Scientist: The target is DNA polymerase III subunit psi from Photodesmus: MQKQKTLLQDTSSYLKEMGISHWLLIHPEKLTGYKPTKITLRNSCKLLLVSTSCPALEEAKLFERVLKSIQLNLSQARHLIPEYLNYLAKHQLEWIWFADTKMIKGIAEKSLSSPSLSKLNNNRGERRALWKQICHFKNL

The starting nanobody, numbered sequentially along its chain, is: QVQLVESGGGLVRTGGSLRLSCAASGSLFGIPGRKWYRQAPGLQREWIATIIEGYEPLYASSVEGRFTGSRENEETVYLYLNNLEPEDTAVYYCEVYSPFYKKSYWGQGTQVTVSS

Folding the sequences together gives this model.
């Protein structure tokens, strides 16, 4: 028992440290007791994307095109999953974009709603609908 | 793209202290935090700390209690190295993983040398 416990303890500690650190970086929201207490956005952050996952690959290209159309760059944007909106603190957002998530009023002056970015990539009608929302705000 | 630059390394005596910094430029969109690693001569690169916004930093057992991570802002994090020992001699790196680009970014590293 002591010999087996010592060997398992050494190996387990290493694997735990590697696994916990790596896992927390990837999935902090899935660990009990590891939740954000407060999420503060920089004053330069003007757009918040709310969606279940961070866009990547082709979705990331679409996202950058939308940012360019409203004269923002990627450093002025942040992504949050919907569950983290309850932790959002003071901010200077001009835009909030709900992609395949329930729209919540009162967070930013300009709110956009759309299907997932994946669906937008594959659907010209949905892209046109999003663009129409953007045009409404830009002309005001 | 993301660029990382580590700095603050140097030569220090046993028991001394250093402050390392990791400055990021480019887009940090979707990046939850930053990791610190080190690589001593002839050894594998070793994870030593993780700094995630909104959470307490995590440390490897080999440095816990002696090293302290902190976040100045979204661009810059620090790693305070205290009570340094010759075994802490290594090149120290910071790293991020971007889900947006599906890519890891590393700095060039900063050398820490602890003399007896």

Colleague: All structures and binding outcomes here are computed rather than measured.

Scientist: In the first trial, is the binder with E53D and L58R better, worse or tied?

Colleague: A predicted tie, so the start remains the baseline. Position 53 loses its salt bridge to target R78, perhaps because aspartate is shorter, while 58 moves from target L24 to I20.

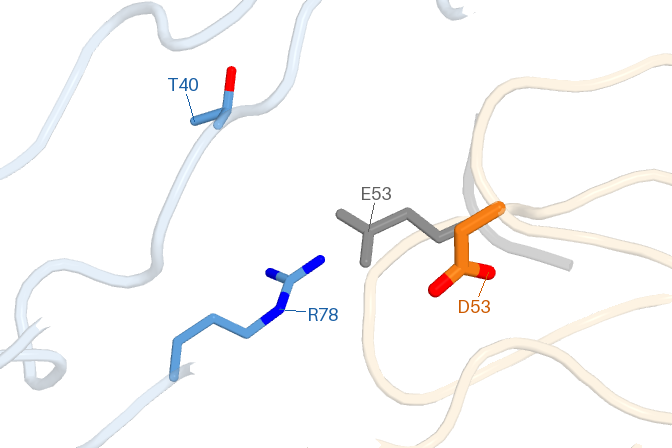
E53D near target T40 and R78, with the old side chain gray, the new one orange and target residues blue. Only one of the repeated predictions is pictured each time, with dashes for its possible hydrogen bonds; the description keeps to bonds found in a majority of the models.

Scientist: Does E56P compromise recognition of the target?

Colleague: No, predicted recognition improves, and the mutation is kept. Glutamate has no lasting partner, whereas proline rests against target Y34, plausibly because its nonpolar ring suits an aromatic surface. Binder L58 also gains target Y34, and binder I52 gains target L25.

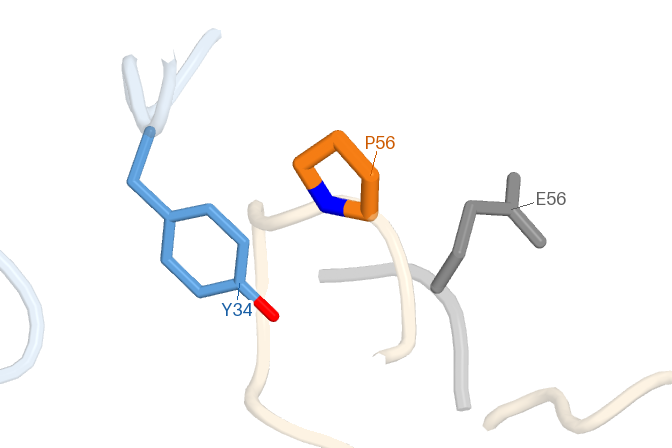
E56P beside target Y34.

Scientist: Is the Y55W variant a stronger binder than this baseline?

Colleague: No, it is modelled as equivalent and is dropped. Tryptophan covers the same target residues, P28, Y34, K35, P36 and Y84, but lacks tyrosine's hydrogen bond to Y84. The larger ring finds no new partner.

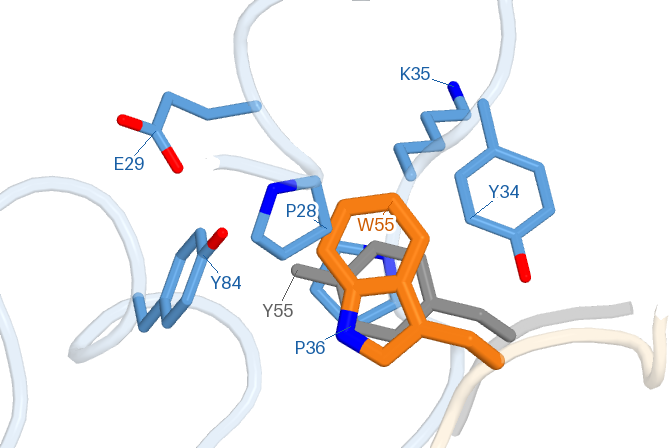
Y55W among target P28, Y34, P36 and Y84.

Scientist: Do G54Q and P99R make a stronger or weaker binder?

Colleague: Stronger, by prediction, and both are kept. Where glycine only grazes the target, glutamine hydrogen-bonds to T37, including its backbone, and lies against I39, Y84 and Y87. Position 99 keeps target C54 and trades I26 for T11. The binder also repositions, and neither mutation can take sole credit.

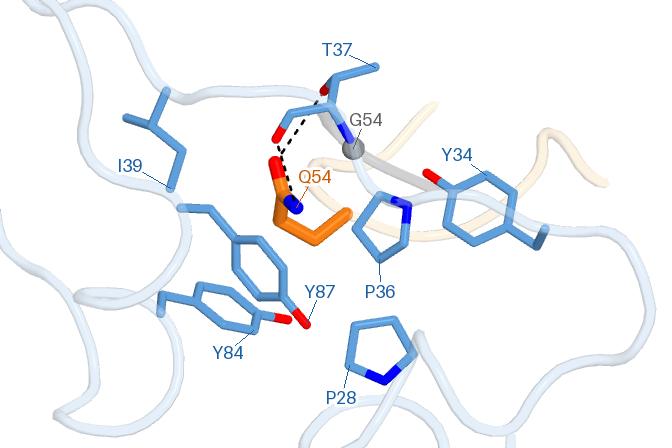
G54Q near target T37, I39, Y84 and Y87, with the old binder overlaid on the new pose.

Scientist: Would F29Y with L58T be preferred over the baseline?

Colleague: No, the baseline is predicted to bind far better. There, binder F29 sits in a target pocket of C54, P55, F63, L74, A77, R78 and H79, and binder L58 touches target I20. The variant cannot be placed reliably, so its contacts are unknown.

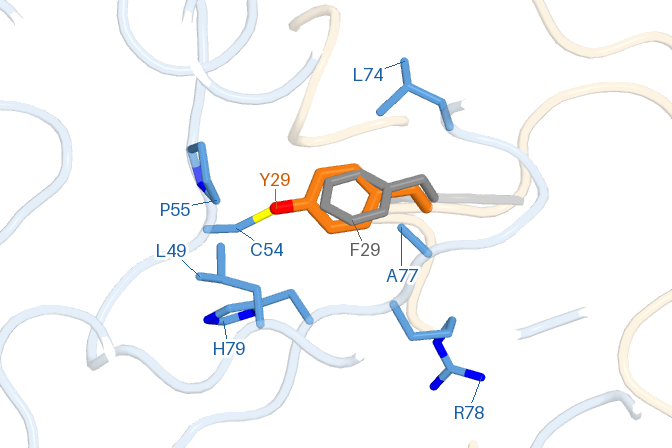
F29Y with target C54, P55, L74 and H79.

Scientist: Does F29Y sacrifice binding strength when paired with G30D?

Colleague: Yes, predicted strength falls steeply. Tyrosine occupies the pocket and hydrogen-bonds to the backbone of target P55, while aspartate presses on target C54. Binder Q54 loses its bond to the backbone of target T37. Both trials suggest that a hydroxyl suits this largely nonpolar pocket poorly, though neither isolates it.

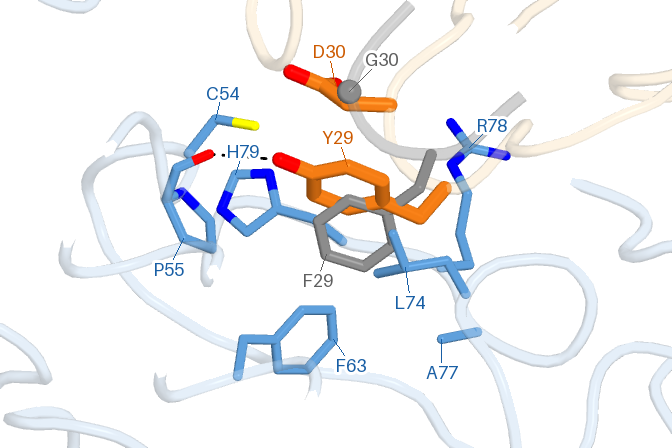
F29Y and G30D near target C54, P55, F63 and H79.

Scientist: How would you tag S27F with P56W: better, worse or tie?

Colleague: Far worse, as computed. Position 27 still touches target L74 and S75, while 56 keeps target Y34 but swaps L31 for T32. Binder Y55 loses its backbone bond to target Y34, so the added bulk may displace that loop.

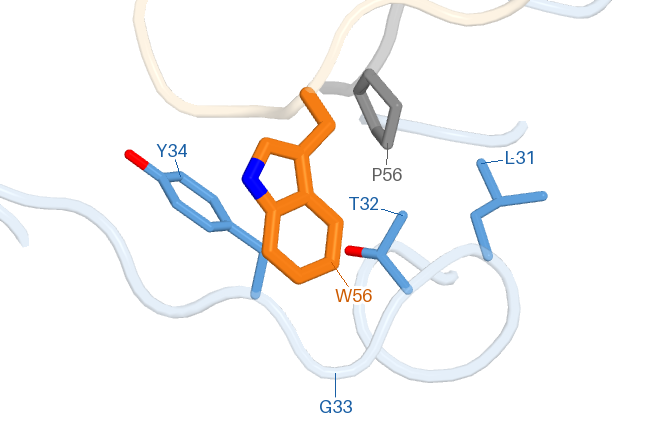
P56W beside target L31, T32 and Y34.

Scientist: Does I52P compromise recognition?

Colleague: No, predicted recognition is about the same, so I52 stays. The contact moves from target Y14 to L25. Binder K35 gains a hydrogen bond to target H22 while binder Q54 loses one to the backbone of target T37, and these changes may cancel.

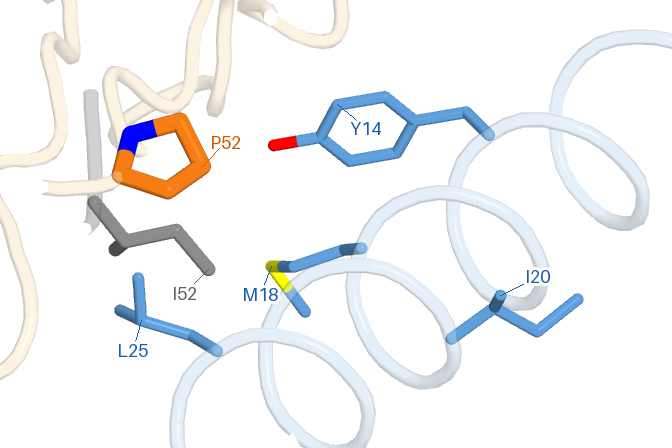
I52P with target Y14 and L25.

Scientist: Is the G33Y variant stronger than the baseline?

Colleague: No, it is predicted to be weaker. Glycine brushes target Y14, but tyrosine finds no stable partner, and binder Y55 loses its backbone bond to target Y34. The ring seems to disturb the fit while offering little.

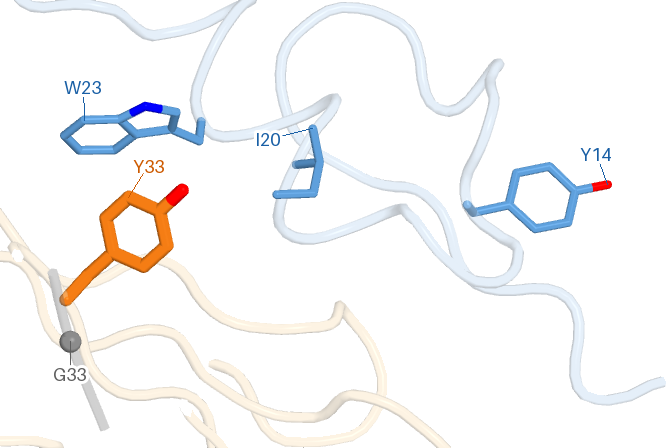
G33Y near target Y14, I20 and W23.

Scientist: Is the binder stronger or weaker with Q54F and R99P?

Colleague: Neither, it is modelled about on par, and the baseline stands. Phenylalanine gives up the hydrogen bonds to target T37 but gains packing with Y34 and P36 and a backbone bond to Y34, which may compensate. Proline keeps target C54 and loses T11.

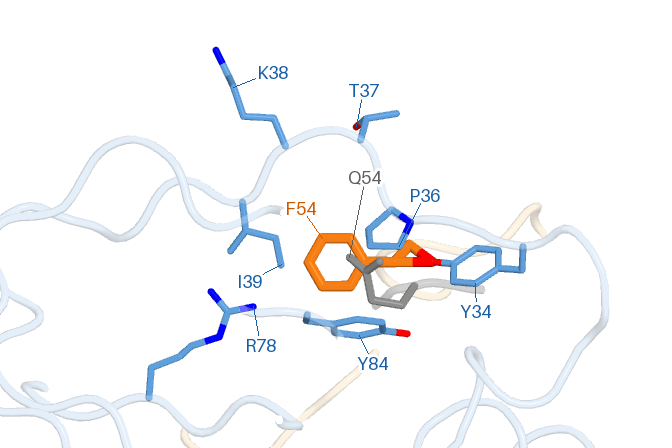
Q54F among target Y34, P36, T37, I39 and Y84.

Scientist: Would K102V be preferred for engaging the target?

Colleague: No, neither version is expected to bind better, so lysine stays. Contact moves from target A56 to L57, and the binder resettles with both gains and losses elsewhere.

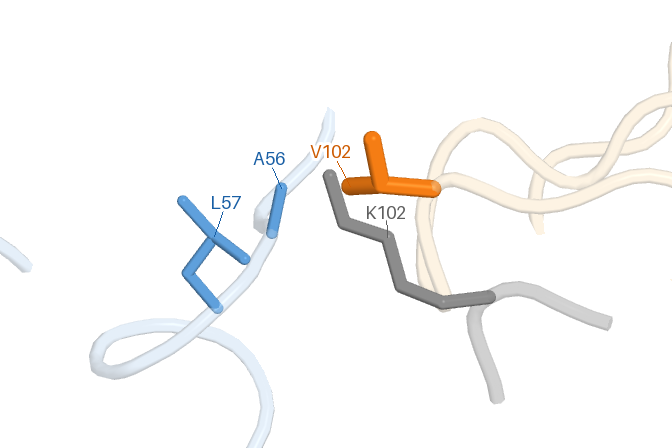
K102V beside target A56 and L57.

Scientist: Does S27I sacrifice binding strength?

Colleague: No, predicted strength is preserved, and serine stays. Isoleucine retains target L74 but loses S75, so a larger nonpolar group appears tolerated without helping.

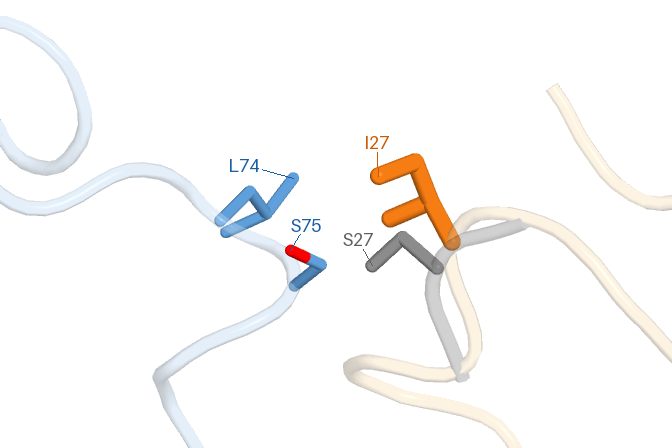
S27I beside target L74 and S75.

Scientist: Is S27G with R99S better, worse or tied?

Colleague: Far worse, by prediction. Glycine lets go of target L74 and S75. Serine only skims target C54, P55 and A56, where arginine leans on T11 and C54. Shortening both side chains probably removes useful packing, though their shares are unclear.

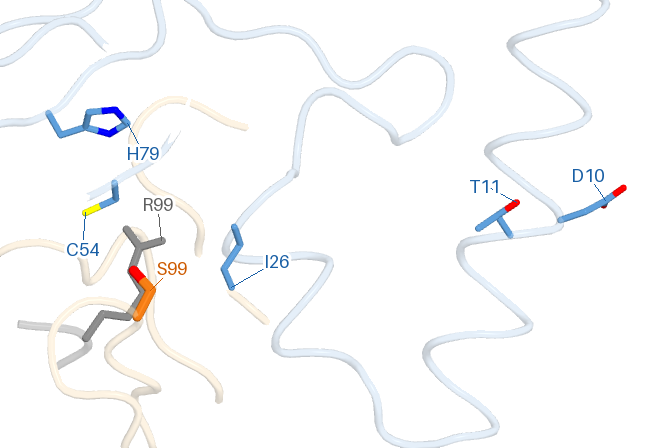
R99S near target T11 and C54.

Scientist: Do P32T and Y55G compromise recognition?

Colleague: No, modelled recognition improves, and both join the baseline. Position 32 leaves target Y14 to nestle against L25 and hydrogen-bond to its backbone. Glycine sheds tyrosine's contacts with target I20, L24, L25 and L31 but keeps the backbone bond to Y34. Binder S27 and K35 gain hydrogen bonds to target L74 and H22, respectively. Removing the ring may allow this new seating, but the mutations' effects cannot be separated.

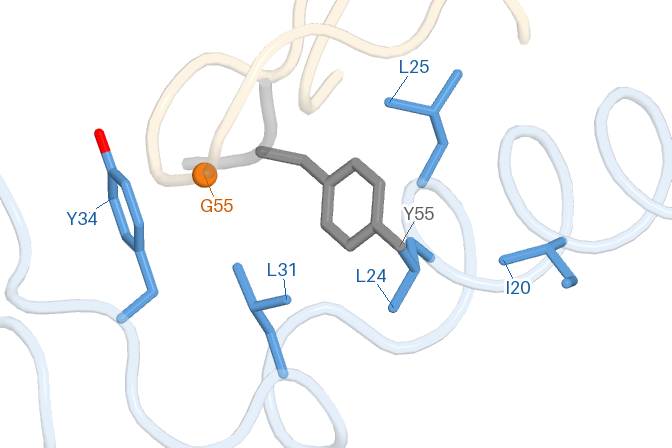
Y55G with target I20, L24, L25, L31 and Y34.

Scientist: Do F29L and G55K give a stronger binder?

Colleague: No, an equivalent one by prediction, and neither is kept. Leucine holds target F63, L74, A77 and R78 but loses C54, P55 and H79. Binder F100 picks up target C54, perhaps compensating. Lysine retains the backbone bond to target Y34, which needs no side chain.

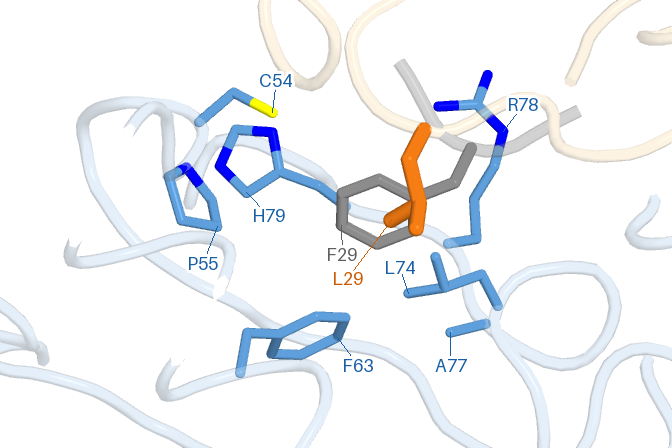
F29L among target C54, F63, L74, A77 and R78.

Scientist: Is the E53N variant stronger or weaker than the baseline?

Colleague: Stronger, as computed, and it is kept. The salt bridge to target R78 disappears, asparagine only grazes target T37, and binder S27 loses its hydrogen bond to target L74. These contacts do not explain the gain.

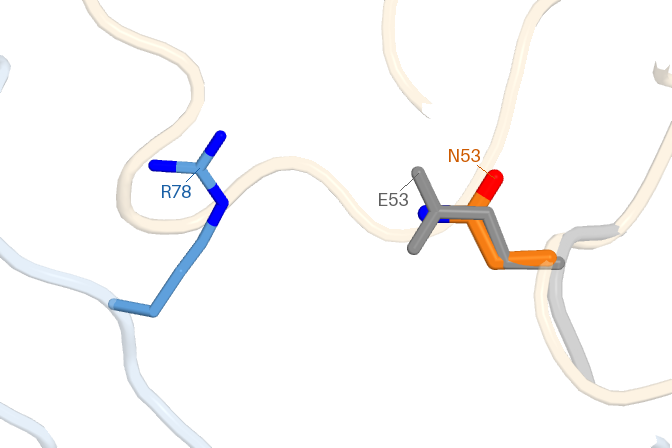
E53N near target R78.

Scientist: Which design is best overall?

Colleague: The one carrying P32T, E53N, G54Q, Y55G, E56P and P99R, which has a confidently modelled interface and is predicted to bind far better than the start: QVQLVESGGGLVRTGGSLRLSCAASGSLFGITGRKWYRQAPGLQREWIATIINQGPPLYASSVEGRFTGSRENEETVYLYLNNLEPEDTAVYYCEVYSRFYKKSYWGQGTQVTVSS

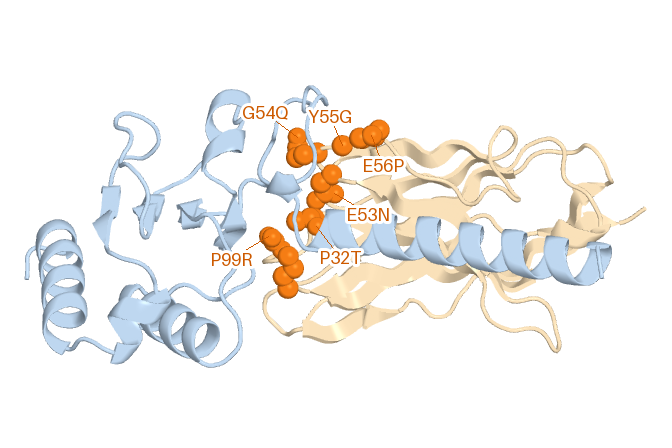
The final complex, with the target pale blue, the binder pale orange and side chains that differ from the start as orange spheres.

Scientist: What does this target want from a binder?

Colleague: The predictions favor a nonpolar side chain at binder 29, phenylalanine or possibly leucine, against target F63 and L74, with binder F100 alongside. They favor proline at 56 against target L31 and Y34, while 55 can bond to Y34 through its backbone alone.

With less certainty, since the evidence comes from paired mutations, they favor threonine at 32 and glutamine at 54, bonding to the target backbone at L25 and T37, and arginine at 99 against target C54. Neutral asparagine is preferred over glutamate at 53, despite the lost salt bridge.

They argue against tyrosine at binder 33 and probably at 29, against bulky aromatics at 27 and 56 together, and against trimming 27 and 99 together.